# Side-chain changes in a nanobody against a Bacteroidota cyclic nucleotide-binding domain-containing protein

Target sequence: MILNVFYHLYFYYMQENVTCTKLLIMPNQLYHHIVKLVPAFEKEVEKVLPYFEKRSFPKDYILIKEGNMVDEFYFVLNGCLQIYFTDHSGSKNTIHFAIENWWVTEYNAFLGAPAAHFSIAALEETEVLFIKKEKFNEMLLDFPFMAIYFNKIHMRAYGAALQKQKTYAVTSKKDFHYYFCTHYPDLVKRFPDDVFASYIGISTEELAILNKNFRS

Starting nanobody (VHH) sequence: EVQLVESGGGVVQPGGSLRLSCAASGFKFGEVDMYWYRQAAGIERELIASIEPGDIAYYVDSVKGRFTISRDNSENTMYLQMNSLRAEDTGLYYCAADKFDRPWQGESSYWGQGTLVTVSS

This is the structural model for those sequences.
């Protein structure tokens, strides 16, 4: 039975009518994301949703800290997460971020390494669905089509990571900044300057110069 | 600039047929996943059909056997042939496209403005 697609509107409507039924409906967002990638299994997707739990984090909350064990995998419903490490000087170095409809964890630790090599923190108030490792493995056994879904997700993510590595190798920081600001202006507005500067691989002073020139 | 423009919507009686078109500019059709979505009044947008590079098509159960997705890469146009239309097929129909060439993780989608299909007696 597909409960989440139509009941989201009932919840919204009922909030206007005093006797609002405050049913917690499974997020339609993850349902739609899975169906998009594995539409042949549409009827089965509803059965997978109960494996996930919702959680919210305030800005600056550290979901995963370097050195800790990791047993959770996150799907971003709303907000923005930074993936970073702290160098010897105590400076944060942003290697990646995750926004709406992205999966994120510290994969080495999630796969079995004893400690996370990267931290993950909220850049803004962030709402996620999460699943613990034990339940994730159970889900893949009970619903093997989810392995097809995650294979598509992870092949796309790996291709993007290789493209980013190529960009760092062959593109000037000025050209990378110009490209990113031109194609993703709304995303750039979500980042603090120090986060964006570290993501590009420049100082905040250099970013200020590039931003001034971009506006001209 | 990526643009997707739907056309072919209209009013049709139950049991009738319509053919929707989605004309694309700003990318090559053969290199992306393409989708048809529908939105009935007061309901979230739902996927109804998809087509991958290599013309592999998928359908949700509610339209399977009645709708056919296809594309013509030489005209940069995608189609949705809708047969045996029902009242519940009434809604705004959107085409969408995904590209995989991002320098960072994730996916992006491009959307058309939609074309209205009304199935009424």
């Amino acid at each position: 039975m597909i409960l989440n697609v139509f009941y989201h509107l009932y919840f919204y409507y009922m909030q206007e009518n005093v006797t609002c039924t405050k049913l917690l409906i499974m997020p339609n967002q993850l349902y739609h994301h899975i169906v998009k990638l594995v539409p042949a299994f549409e009827k089965e997707v509803e059965k997978v949703l109960p494996y996930f739990e919702k959680r919210s984090f305030p800005k600056d909350y550290i979901l995963i800290k370097e050195g800790n064990m990791v047993d959770e995998f996150y799907f971003v419903l709303n907000g923005c997460l930074q993936i970073y490490f702290t160098d010897h000087s105590g400076s944060k170095n942003t290697i990646h971020f995750a926004i709406e409809n992205w999966w994120v964890t510290e994969y080495n630790a999630f796969l079995g390494a004893p400690a996370a090599h990267f931290s993950i923190a909220a850049l803004e108030e962030t709402e996620v669905l999460f699943i613990k490792k034990e339940k994730f493995n159970e889900m893949l056994l009970d619903f093997p089509f989810m392995a097809i879904y995650f294979n598509k997700i992870h092949m796309r993510a790996y291709g993007a990571a290789l493209q980013k590595q190529k960009t760092y190798a062959v593109t000037s920081k000025k050209d990378f900044h110009y490209y990113f600001c031109t194609h993703y202006p709304d995303l750039v507005k979500r980042f603090p300057d120090d986060v964006f500067a570290s993501y590009i691989g420049i100082s905040t002073e250099e970013l200020a110069i590039l931003n001034k020139n971009f506006r001209s | 600039e990526v643009q997707l423009v739907e056309s072919g919507g209209g009013v049709v009686q139950p049991g009738g047929s319509l053919r929707l078109s989605c004309a694309a500019s700003g990318f090559k059709f053969g290199e992306v996943d393409m989708y048809w979505y529908r939105q009935a009044a007061g309901i979230e947008r739902e996927l109804i059909a998809s087509i991958e590079p290599g013309d592999i098509a998928y359908y949700v159960d509610s339209v399977k056997g009645r709708f056919t997705i296809s594309r013509d890469n030489s005209e940069n146009t995608m189609y949705l042939q809708m047969n045996s239309l029902r009242a519940e097929d009434t809604g705004l129909y959107y085409c969408a496209a995904d590209k995989f060439d991002r320098p960072w993780q994730g996916e992006s989608s491009y959307w058309g403005q939609g074309t209205l299909v009304t199935v009424s007696s």

The site was largely helical. At the start, binder D33, E52, D61 and D98 formed salt bridges with target R156, K152, K43 and K36, respectively, while binder W104 in CDR3 lay against target W102, F180, Y184 and L187. Numbering is sequential along each chain and follows no antibody scheme.

All structures and binding effects here were computed, and none was tested experimentally. Each step modified the parent, meaning the best design up to that point.

## Step 1: Y35N and R102K

The Y35N/R102K mutant looked like a large setback in predicted binding. In the parent, Y35 in CDR1 rested on target K36, and R102 in CDR3 only grazed target A160 and Y184. The variant could not be placed reliably. Losing the aromatic ring against the lysine may have mattered, but neither change was tried alone.

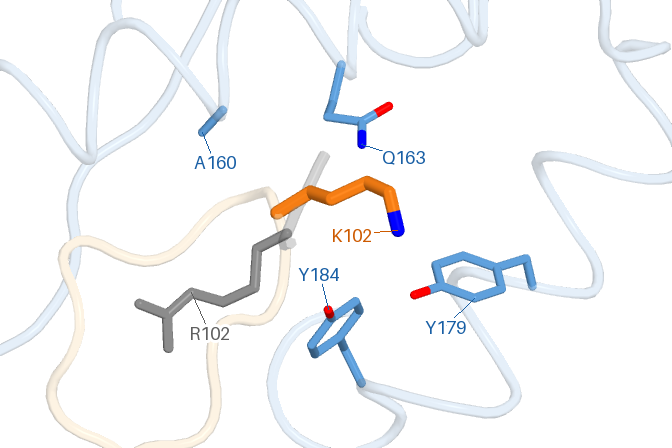
R102K near target A160, Q163, Y179 and Y184, with the old side chain gray, the new one orange and target residues blue. Throughout, dashed lines are the polar contacts of just the one model drawn; some don't hold up in repeat predictions, and the text doesn't count them.

## Step 2: P103F

With P103F on the binder, predicted affinity roughly matched the parent's. The CDR3 proline had skimmed target A160, K164 and Y184, whereas phenylalanine reached T167, F176 and Y179. The pose shifted, and binder D101 gained a hydrogen bond to target Y184 while binder D61 lost contacts with target E42 and K43. These effects may have cancelled, and the change was not kept.

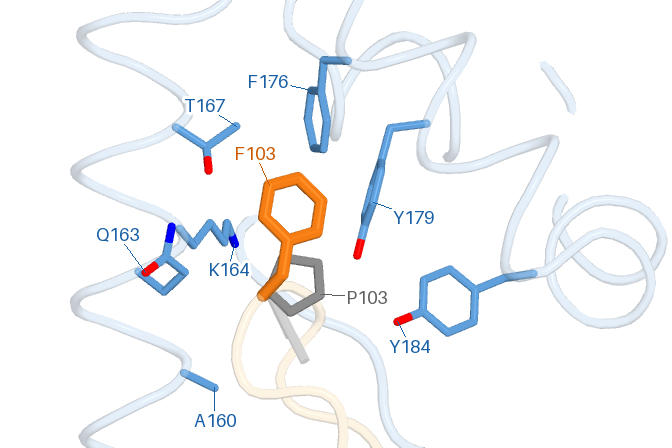
P103F among target A160, K164, T167, F176 and Y179.

## Step 3: S50F and D98P

Modeling suggested that S50F with D98P severely hindered recognition of the target. S50 in CDR2 had brushed target P39, and D98 in CDR3 had paired with target K36. No dependable pose emerged. Proline cannot form that salt bridge, and phenylalanine may have been too bulky, so either could have been responsible.

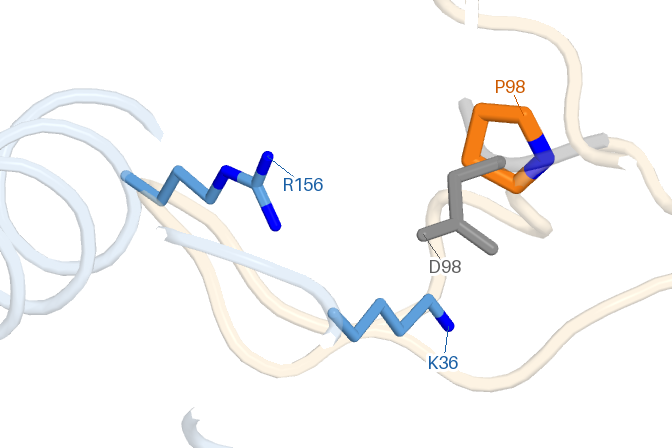
D98P, overlaid on the parent's pose, with target K36 and R156.

## Step 4: E52D and Q105H

It seemed that E52D with Q105H left predicted affinity lower. E52 in CDR2 had formed a salt bridge with target K152, and Q105 in CDR3 had leaned on target W102. The shorter aspartate might not reach the lysine, though the variant's placement was too uncertain to tell.

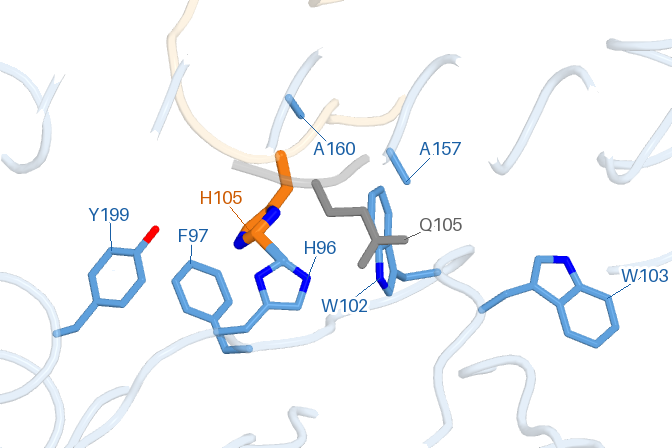
Q105H near target H96, F97, W102 and A157.

## Step 5: Q105K and G106W

After Q105K and G106W, computed affinity held about level. In a shifted pose, the new CDR3 tryptophan covered target R156 and A157, where glycine had made no lasting contact. Binder K105, however, only brushed target I99 and W102, loosening the glutamine's packing. The parent was retained.

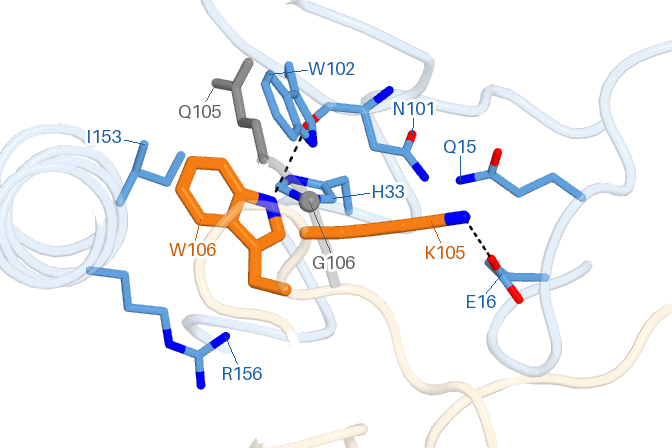
G106W and Q105K, with the old binder overlaid on the new pose, near target W102, I153 and R156.

## Step 6: D101P, P103F and S108R

The D101P/P103F/S108R mutant looked like an improvement in the predictions and became the parent. Binder D101 and S108 had lacked stable contacts, but P101 now lay on target Y184 and R108 formed a salt bridge with target D186. Binder F103 settled among target Q163, K164, T167, F176 and F180, with a backbone hydrogen bond to Y199. As the pose shifted, binder E107 also engaged target K36 and W102.

P103F alone had been neutral, so the gain apparently needed at least one of the other CDR3 changes. Proline may have stiffened the loop while arginine anchored it to an opposite charge.

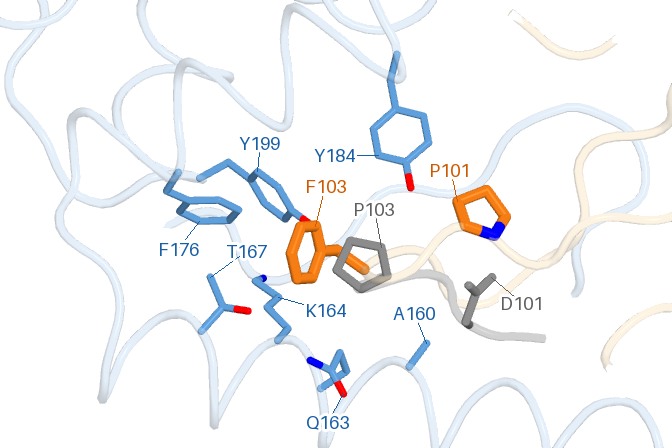
P103F and D101P with target Q163, K164, T167, F176, Y184 and Y199.

## Step 7: D98N and Q105T

With D98N and Q105T on the binder, predicted affinity fell far below the new parent's. Binder D98 had paired with target K36, while binder Q105 had hydrogen-bonded to target H96 and touched A157. The variant had no trustworthy pose. Removing the charge and shortening the glutamine's reach were both plausible causes.

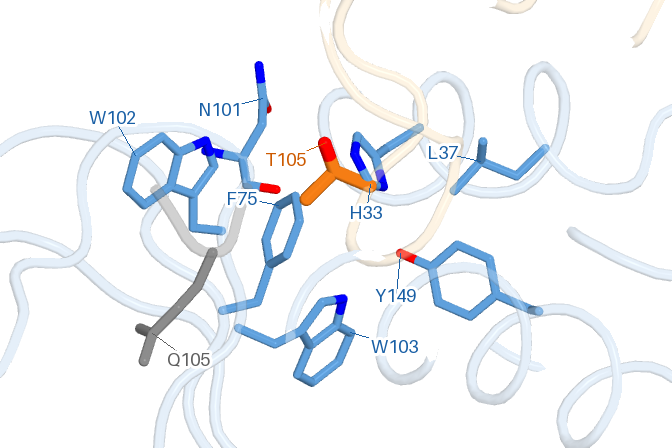
Q105T, overlaid on the parent's pose, near target H33, N101, W102 and W103.

## Step 8: S109T

Modeling suggested that S109T had little effect on recognition, and it was not kept. Serine and threonine at this CDR3 position both hydrogen-bonded to target K36, consistent with their shared hydroxyl. Elsewhere, binder W104 lost its packing against target Y184.

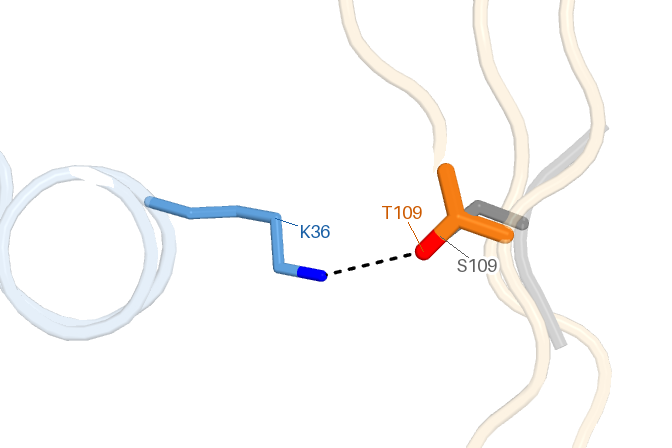
S109T beside target K36.

## Step 9: Y58F and F103W

Y58F with F103W appeared to leave computed affinity much lower. Y58 in CDR2 had rested on target P39 and A40, and binder F103 had occupied the patch around target K164 and F176. No reliable placement was found. The larger indole may not have fitted, though loss of the tyrosine hydroxyl could also have contributed.

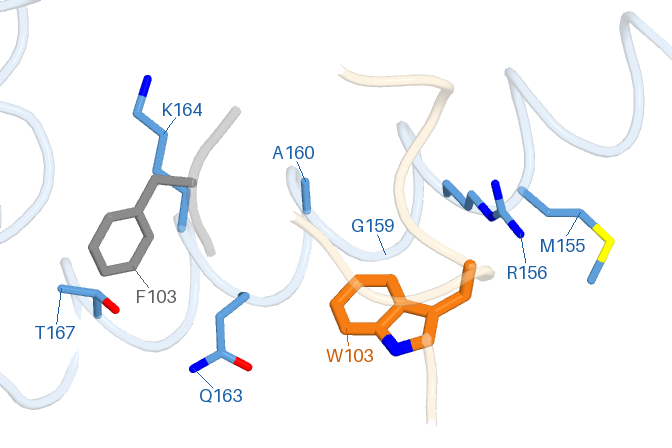
F103W, overlaid on the parent's pose, near target G159, A160, Q163 and K164.

## Step 10: W104L

As a result of W104L, predicted affinity increased, and the change was carried forward. Leucine kept the CDR3 tryptophan's contacts with target F97, W102, F180 and Y184 while giving up L187 and F191. Binder Q105 gained a hydrogen bond to the backbone of target F97. A smaller hydrophobic side chain probably sat more comfortably in this aromatic pocket, despite touching less of it.

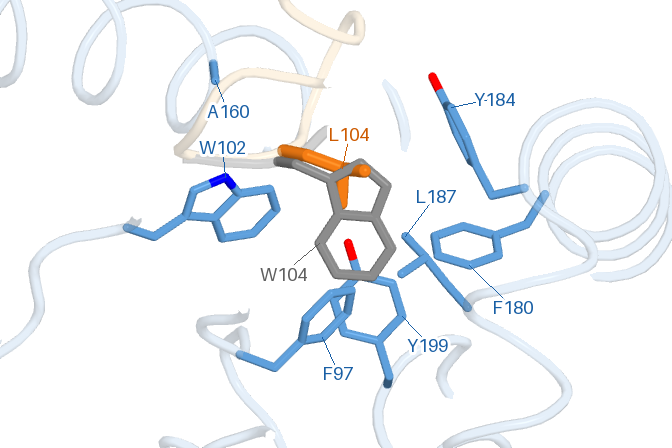
W104L among target F97, W102, F180, Y184 and L187.

## Step 11: D98E and F103L

The D98E/F103L mutant looked far worse in predicted binding. Binder E98 preserved the salt bridge to target K36, but binder L103 lacked the phenylalanine's contacts with target F180 and Y184. The salt bridges from binder D33 and E52 to target R156 and K152 also disappeared, as did the hydrogen bond gained in step 10. Reduced packing or the longer acid may have unsettled the wider interface.

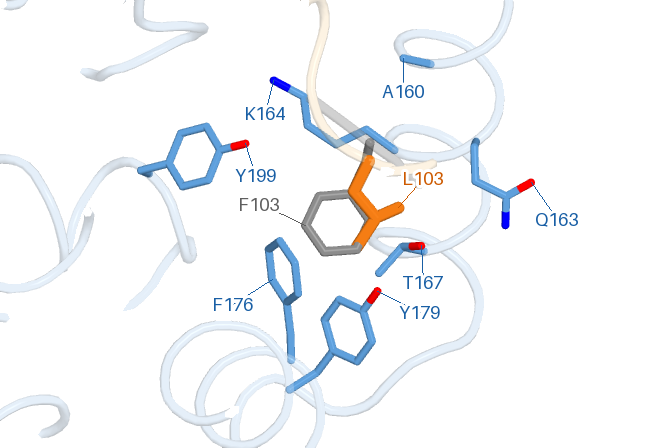
F103L with target Q163, K164, F176 and Y179.

## Step 12: S109T

With S109T on the L104 parent, predicted affinity was essentially unchanged. Threonine hydrogen-bonded to target K36, which serine only grazed in this structure. The added bond brought no evident benefit, and serine stayed.

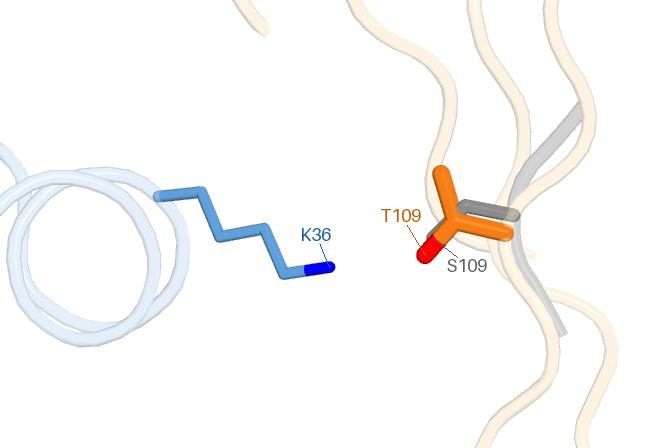
S109T and target K36.

## Step 13: S109G

Modeling suggested that S109G greatly hindered recognition, leaving no convincing pose. The serine's faint contact with target K36 hardly explained so large an effect. Since threonine was tolerated, glycine may have made the base of CDR3 too flexible.

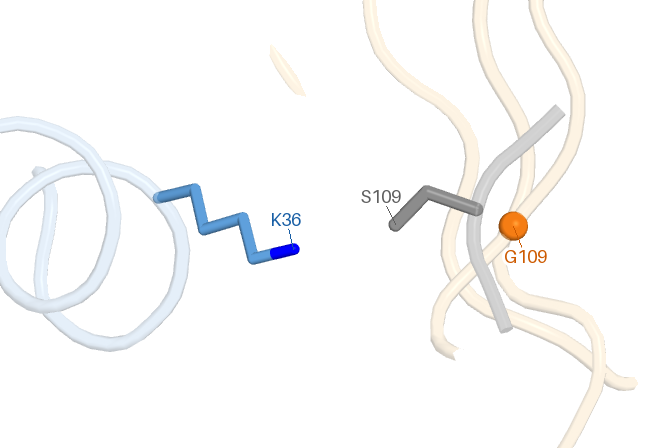
S109G, overlaid on the parent's pose, beside target K36.

## Step 14: P53I and R102P

It seemed that P53I with R102P left predicted affinity higher, and both entered the parent. Position 53 in CDR2 made no persistent target contact before or after. Binder P102 kept the arginine's contact with target Q163 but lost Y179, so contacts did not account for the gain. Consecutive prolines might have held CDR3 in shape, although neither change was isolated.

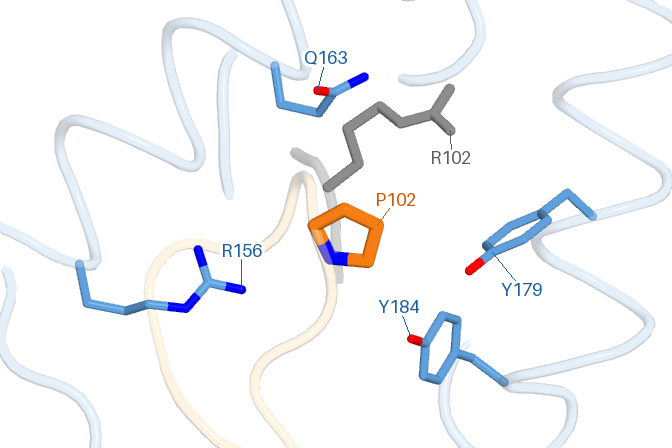
R102P near target R156, Q163, Y179 and Y184.

## Step 15: K99E and F100L

Following K99E and F100L, computed affinity held, and neither was kept. In CDR3, E99 skimmed target Y184, where lysine had had no regular partner. Binder L100 reproduced the phenylalanine's packing and backbone hydrogen bond with target R156, suggesting that this contact did not require a ring.

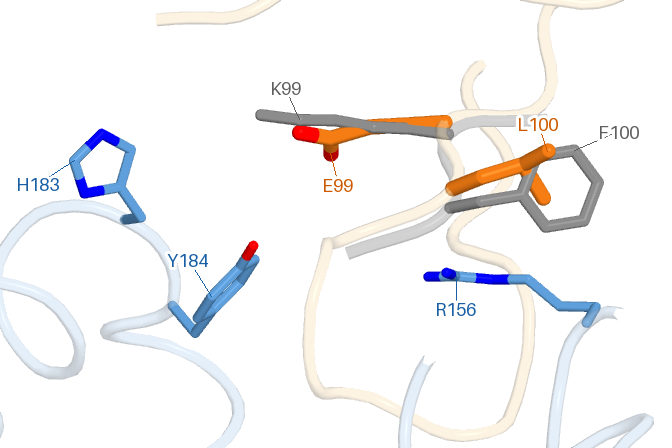
F100L and K99E with target R156, H183 and Y184.

## Step 16: Y58I, G106Y and R108Y

The Y58I/G106Y/R108Y mutant looked like a major loss in predicted affinity. The pose shifted, though binder I58 still met target P39 and A40, and binder Y106 pressed on target W102, which glycine had scarcely reached. Binder Y108 lay against target Y184, giving up the arginine's salt bridge to target D186. The extra packing may have been a poor trade for that charge pair, but the three effects could not be separated.

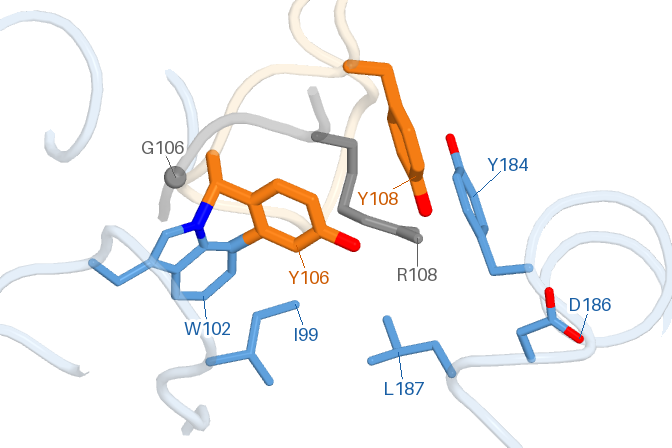
R108Y and G106Y near target I99, W102, Y184 and D186.

## Step 17: S109T

With S109T on the current parent, predicted affinity again stayed about level, and serine was retained. This time the serine's hydrogen bond to target K36 faded to a light touch. Binder D98 gained packing on that lysine, while binder L104 lost its packing on target Y184.

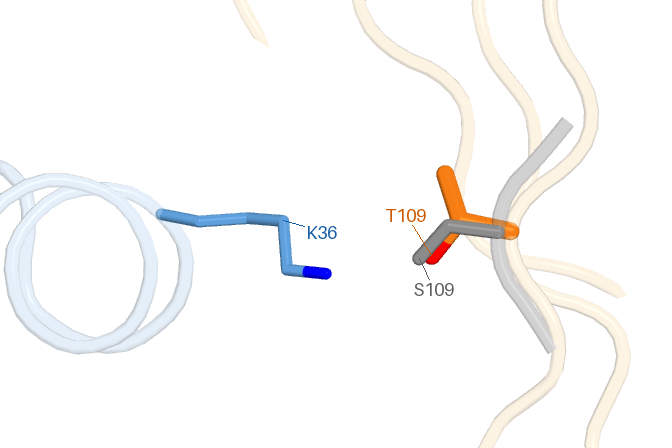
S109T next to target K36.

## The final design and what the target favors

The best design came from step 14: EVQLVESGGGVVQPGGSLRLSCAASGFKFGEVDMYWYRQAAGIERELIASIEIGDIAYYVDSVKGRFTISRDNSENTMYLQMNSLRAEDTGLYYCAADKFPPFLQGERSYWGQGTLVTVSS

It carried P53I, D101P, R102P, P103F, W104L and S108R. Its predicted binding was far better than the starting design's, with moderate confidence in the modeled interface.

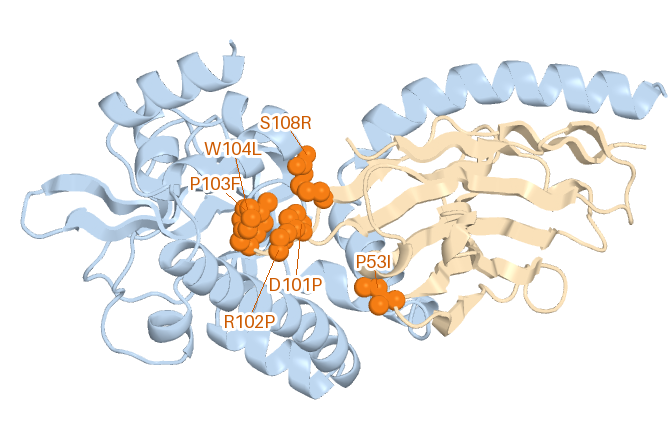
The whole final complex, with the target pale blue, the binder pale orange and side chains that differ from the start as orange spheres.

The predictions favored a CDR3 with prolines at 101 and 102 leading into a hydrophobic pair. Binder F103 lay against target K164, F176, Y179 and F180, and binder L104 sat among target F97, W102, F180 and Y184. Only the leucine's benefit was shown by a single change.

Around that core they favored complementary charges, with binder E52 facing target K152, binder D61 facing target K43, binder D98 and E107 facing target K36, and binder R108 facing target D186. Binder Y35 and Y58 added packing, position 109 accepted serine or threonine, and position 100 tolerated leucine alongside K99E.

The predictions argued most directly against glycine at binder position 109, and preferred leucine to tryptophan at 104. Replacing binder Y35, E52, Y58, D98, F103 or R108 also looked risky, although each was only replaced together with other changes.